Mutations in an antibody Fv designed against a DUF5678 domain-containing protein

Target, a DUF5678 domain-containing protein from a Candidatus Pacearchaeota archaeon: MSSQNLQLSNEISEFEEDSKWFYENVSLLRKKNFIGKFVAIKNKEVIASGVDFNMVVKEVESKGRNPAYIVIEYVYPEGTIILF

Starting Fv: VH: QVQLVESGGGVVRPGRSLRLSCAASGFTFSTYAMNWVRQAPGKGLEWVAYIGHDGDDKYYRDSVKGRFTISRDDSKNTLYLQMNSLRTEDTAVYYCARESLGVSSSSDGEDEASVWGLGTTVTVSS VL: DIVMTQSPLSLSVTPGEPASISCRSSQSLLDSDGLNFLDWYLQKPGHSPQLLIYLGSNRASGVPDRFSGSGSGTEYTLKISRVEAEDVGVYYCMQDFQKPYTFGQGTKLEIK

Heavy- and light-chain residues carry the prefixes H: and L:, and target residues carry none. Numbering is sequential along each chain. Every structure and binding outcome described here is computed, and none comes from experiment.

The site comprises a helix bearing N25, S27, L28, K31 and K32, the following loop residues N33 and F34, and the strand residues K37 and E45 to A48. In the starting design, H:L101 lies against K32, F34 and V46, and H:H53 sits at the loop. H:T28 and H:T31 hydrogen-bond to the strand, while L:L35 and L:F37 cover L28. Salt bridges join H:E99 to K32, H:D54 to K37, and L:D31 and L:D33 to K31. Each candidate is made from, and compared with, the best design so far, called the baseline.

Candidate 1 carries H:S100→T and H:E112→F, both in CDR-H3, and gives a large predicted gain. H:E112 has no stable contact, whereas the phenylalanine rests against W21. H:T100 grazes K32, as the serine does, and also L28. Elsewhere, H:L101 reaches L29, the H:V103 backbone hydrogen-bonds to W21, and H:Y32 leaves E45. Aromatic packing on the tryptophan is a plausible cause, although neither mutation is tested alone. Both enter the baseline.

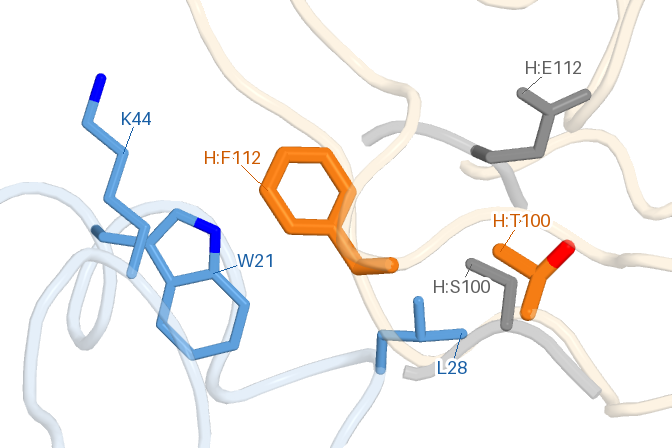
H:E112→F and H:S100→T are shown near W21, L28 and K44, with the old binder laid onto the new pose, old side chains in gray, new ones in orange and target residues in blue. Throughout, dashed lines are the polar contacts of just the one model drawn; some don't hold up in repeat predictions, and the text doesn't count them.

Candidate 2 combines H:E99→D, H:V103→G and L:F97→D, and predicted affinity is much lower. In the baseline, H:E99 packs against K32 and pairs with its charge, the H:V103 backbone bonds to W21 and N25, and L:F97 in CDR-L3 has no lasting contact. The mutant cannot be placed reliably on the target. A shorter acid and a more flexible CDR-H3 may both contribute.

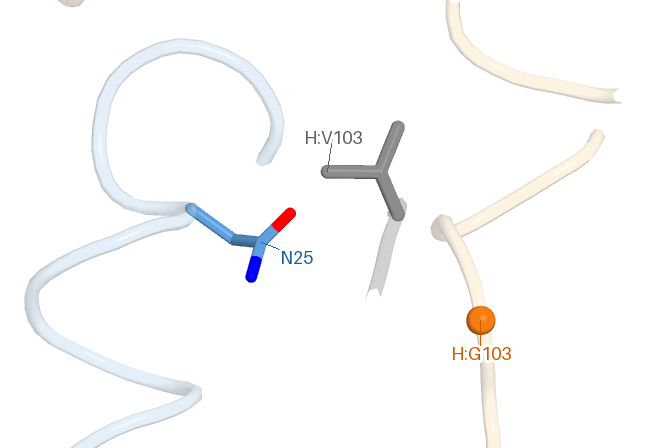
H:V103→G is shown beside N25.

Candidate 3 pairs H:E99→D with L:F97→Y, for a large predicted loss. The aspartate keeps the salt bridge to K32 but no longer packs against it. L:Y97 gains contact with K31, while L:L35 loses L28. The extra methylene of glutamate may help cover the lysine's aliphatic stem, though the tyrosine could also be responsible.

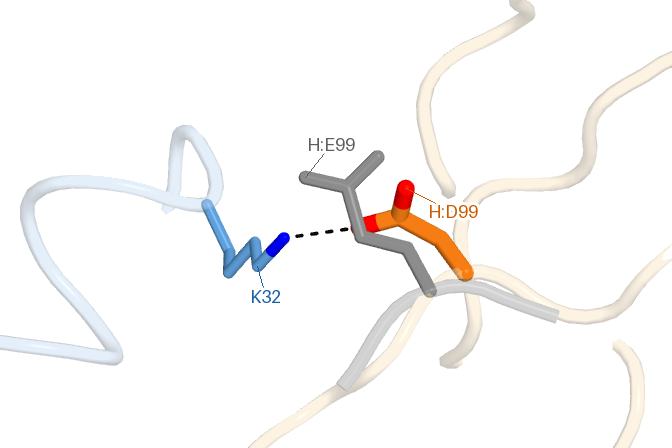
H:E99→D is shown with K32.

In candidate 4, H:E99→T, H:L101→I and H:S106→L lower predicted affinity sharply. No dependable pose emerges, so only the old contacts offer clues. Threonine cannot form the salt bridge to K32, and a leucine side chain cannot replace the serine's hydrogen bond to K44. The β-branched isoleucine may also fit less well where H:L101 meets L29, K32, F34 and V46.

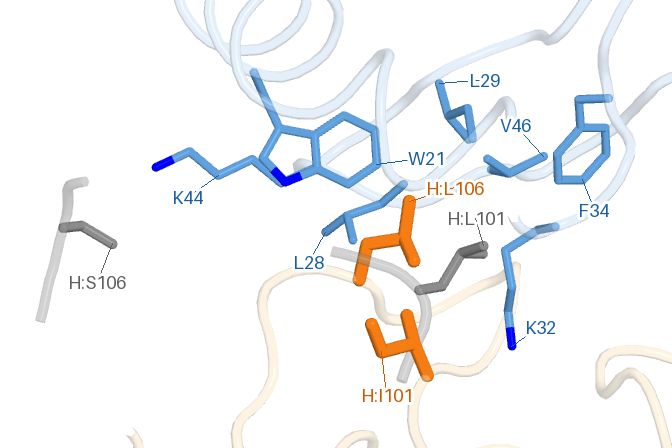
H:L101→I and H:S106→L are shown among W21, L28, L29, K32, F34, K44 and V46.

Candidate 5 introduces H:H53→L, H:S104→K and H:F112→M, and the predicted loss is large. In the baseline, H:H53 of CDR-H2 bonds to the N33 backbone and lies against N33, F34 and K37. H:S104 brushes E24 and K44, and H:F112 meets W21. The mutant's placement is uncertain, but removing the histidine's polar ring and the aromatic partner of W21 could each be costly.

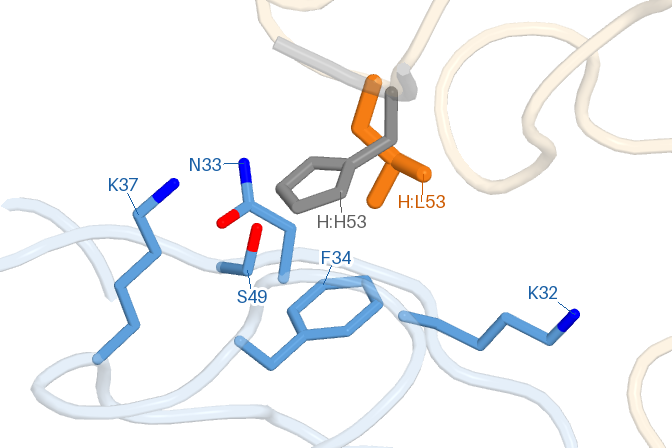
H:H53→L is shown near K32, N33, F34, K37 and S49, with the variant laid onto the earlier design's pose.

With H:H53→Q and L:D33→E, candidate 6 has lower predicted affinity. The glutamine hydrogen-bonds to N33 and the K32 backbone and still touches F34, but it gives up packing on N33 and K37. In CDR-L1, the longer acid gains a salt bridge to R30 yet presses against the like-charged E78. H:T28 also shifts its hydrogen bonding from E45 to I47, and H:L101 loses L29. The new polar contacts apparently do not compensate.

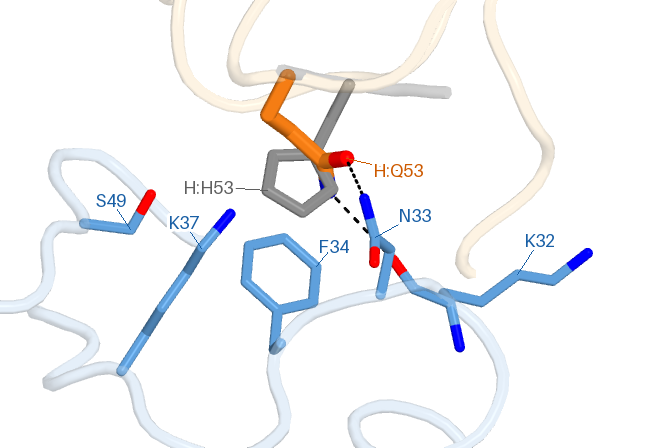
H:H53→Q is shown with K32, N33, F34, K37 and S49.

Candidate 7 makes H:V103→G and H:G109→D in CDR-H3, and a large predicted loss follows. The backbone bonds from H:V103 to W21 and N25 disappear, leaving the glycine only marginally in touch with W21, and H:L101 loses V46. Neither residue at H:109 engages the target consistently. Glycine retains the backbone groups needed for those bonds, so their loss suggests a change in loop shape or flexibility.

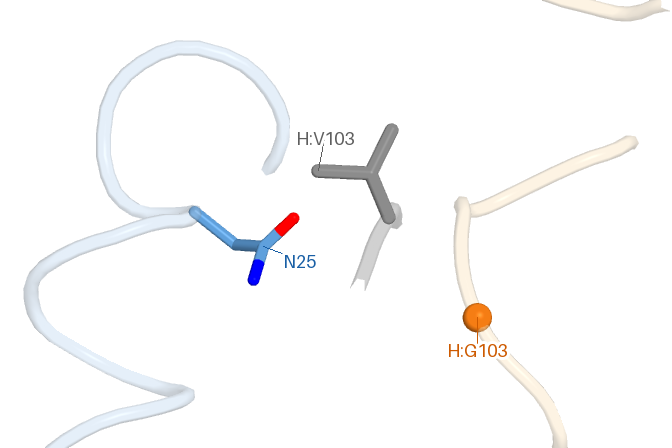
H:V103→G is drawn next to N25.

Candidate 8, with H:A33→N, H:G55→E and L:F97→E, shows a predicted gain. None of the replaced residues holds a stable contact. H:N33 in CDR-H1 now hydrogen-bonds to the K32 backbone, and L:E97 engages K31 through a salt bridge and a backbone hydrogen bond. H:E55 remains unengaged, and L:D33 adds packing on E78. The new polar partners at the end of the helix probably account for the gain, in unknown shares. This candidate becomes the baseline.

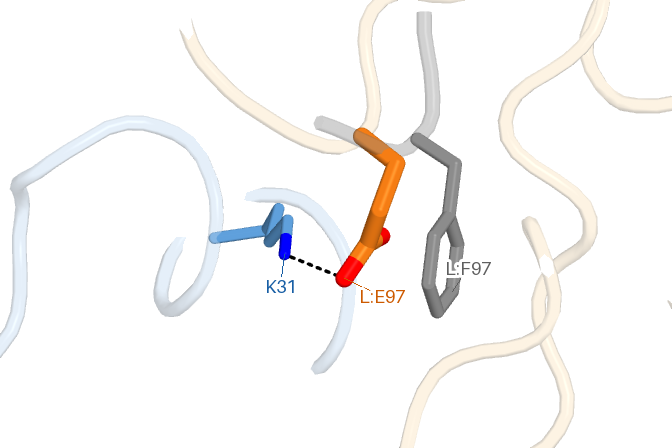
L:F97→E is shown beside K31.

Candidate 9 contains H:E99→L and L:E97→Y, and its predicted affinity is far lower. The mutations remove the carboxylates that pair with K32 and K31, respectively. No trustworthy pose is obtained, but the result is consistent with these lysines favoring acidic partners over uncharged bulk.

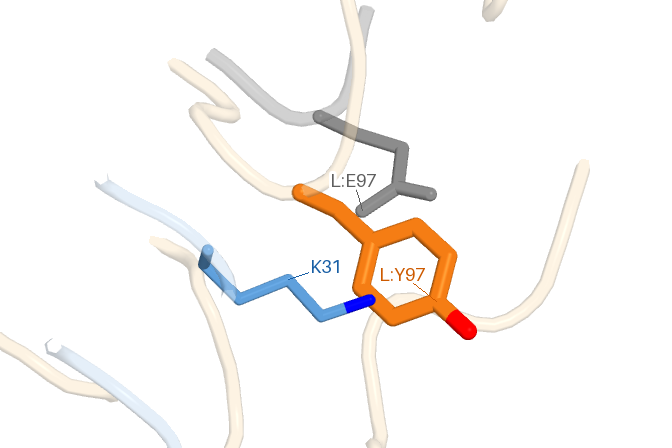
L:E97→Y is shown with K31.

For candidate 10, H:H53→N and H:V103→Y bring a predicted loss. The asparagine hydrogen-bonds to N33 and K37 and stays against F34, but it lacks the histidine's bonds to the target backbone and its packing on K37. H:Y103 keeps the backbone bond to N25, adds another to W21 and touches L28. Meanwhile, K31 switches its salt bridge from L:E97 to L:D31. These rearrangements may outweigh what the tyrosine adds.

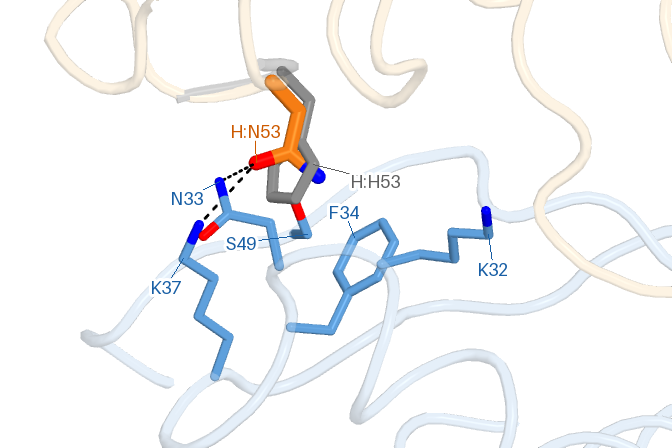
H:H53→N is shown among K32, N33, F34, K37 and S49.

Candidate 11 carries H:F112→Y and L:L35→Y, and predicted affinity falls. H:F112 lies against W21 and K44 in this baseline, whereas the tyrosine holds neither. L:L35 packs against S27 and L28, but its replacement only skims E24 and S27. L:D33 also loses a salt bridge to R30 and its packing on E78. Poorer coverage of the helix is a likely explanation.

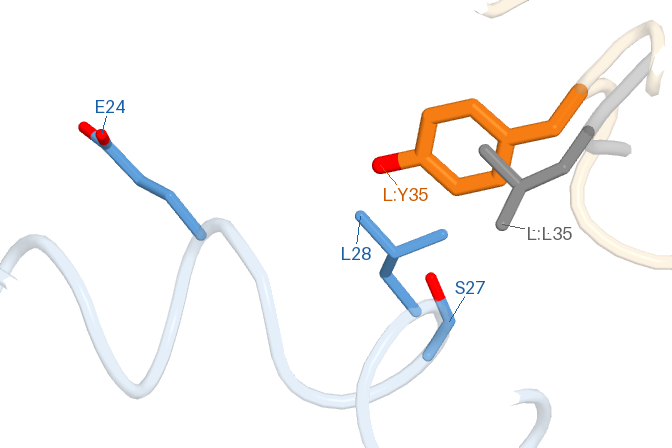
L:L35→Y is shown near E24, S27 and L28.

Candidate 12 combines H:N33→A, H:E110→Y and H:F112→Y, with a predicted loss. Alanine gives up the bond to the K32 backbone. H:Y110 makes glancing contact with N43, K44 and E45, where the glutamate has no stable partner. Here H:Y112 preserves the packing on W21 and K44, so tyrosine does not always break it. The missing hydrogen bond is the clearest suspect, although its effect is not isolated.

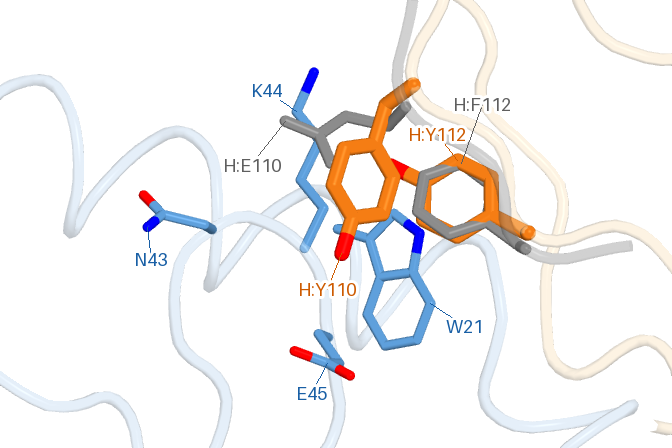
H:F112→Y and H:E110→Y are shown with W21, N43, K44 and E45.

In candidate 13, L:F37→L and L:L55→F produce a large predicted loss. The leucine at L:37 keeps contact with K31 but no longer reaches L28. At L:55 in CDR-L2, both the old and new side chains touch L28. A larger residue there seems unable to make up for the missing CDR-L1 ring, and may carry its own cost.

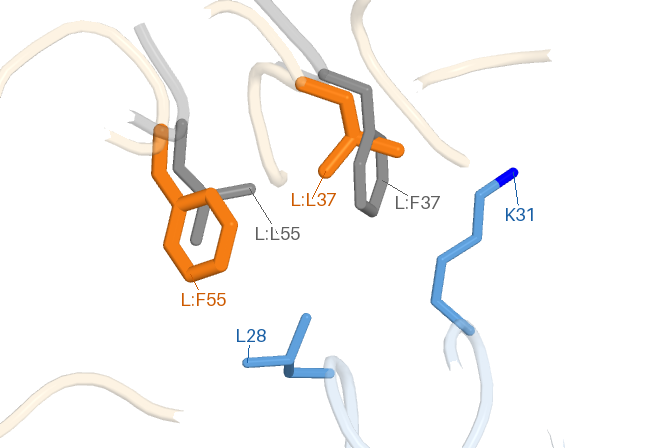
L:F37→L and L:L55→F are shown around L28 and K31.

Candidate 14 introduces H:F27→N and H:H53→F, and predicted affinity is much lower. Its bound arrangement is too uncertain to interpret. Phenylalanine keeps a ring at H:53 but cannot make the histidine's hydrogen bonds to the K32 and N33 backbone. H:F27 only brushes E45, but this position commonly supports the fold of CDR-H1, so its replacement may act indirectly.

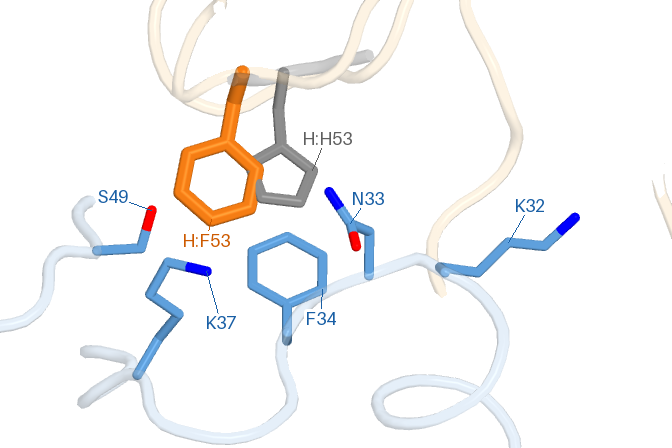
H:H53→F is shown near K32, N33, F34, K37 and S49.

Candidate 15 pairs H:V103→T with H:A113→G, and predicted affinity is higher. Threonine, β-branched like valine, keeps the backbone bond to N25 and adds another to W21. Neither residue at H:113 has a stable contact. Elsewhere, H:E110 gains a salt bridge to K44, and L:D33 stops packing on E78. CDR-H3 may settle more favorably, though the W21 bond also appears in candidate 10 and so does not ensure a gain. Both mutations are kept.

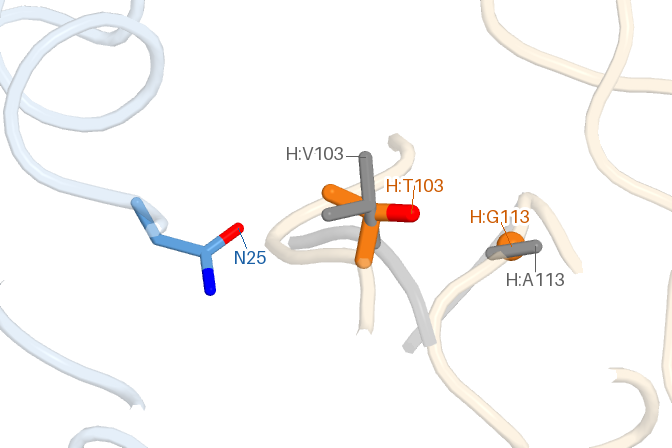
H:V103→T and H:A113→G are shown with N25.

Candidate 15 is the best design overall, with a confidently modelled interface and much higher predicted affinity than the start. It carries H:A33→N, H:G55→E, H:S100→T, H:V103→T, H:E112→F, H:A113→G and L:F97→E.

Final Fv: VH: QVQLVESGGGVVRPGRSLRLSCAASGFTFSTYNMNWVRQAPGKGLEWVAYIGHDEDDKYYRDSVKGRFTISRDDSKNTLYLQMNSLRTEDTAVYYCARETLGTSSSSDGEDFGSVWGLGTTVTVSS VL: DIVMTQSPLSLSVTPGEPASISCRSSQSLLDSDGLNFLDWYLQKPGHSPQLLIYLGSNRASGVPDRFSGSGSGTEYTLKISRVEAEDVGVYYCMQDEQKPYTFGQGTKLEIK

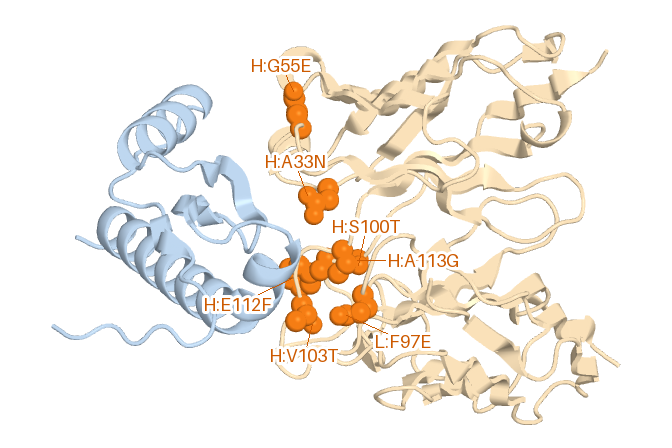
The whole final complex is shown with the target in pale blue, the binder in pale orange and the side chains that differ from the start as orange spheres.

Because every candidate changes several residues, preferences at single positions remain inferences. The predictions favor a binder that surrounds the target's hydrophobic patches with acidic partners for its lysines: H:E99 and L:D96 for K32, L:E97 for K31, H:D54 for K37 and H:E110 for K44. The favored packing comes from H:L101 against L29, F34 and V46, H:F112 against W21, and the ring of L:F37 with leucines L:L35 and L:L55 against L28. Histidine at H:53 supplies both packing and hydrogen bonds to the target backbone, supported by asparagine at H:33 and by threonines at H:28 and H:31 along the strand. A small β-branched residue appears to suit H:103.

The predictions disfavor designs that shorten or neutralize H:E99, replace H:H53 with a nonpolar or amide side chain, or put glycine or tyrosine at H:103. Predicted losses also accompany tyrosine or methionine at H:112, and exchanges between leucine and aromatic residues around L28.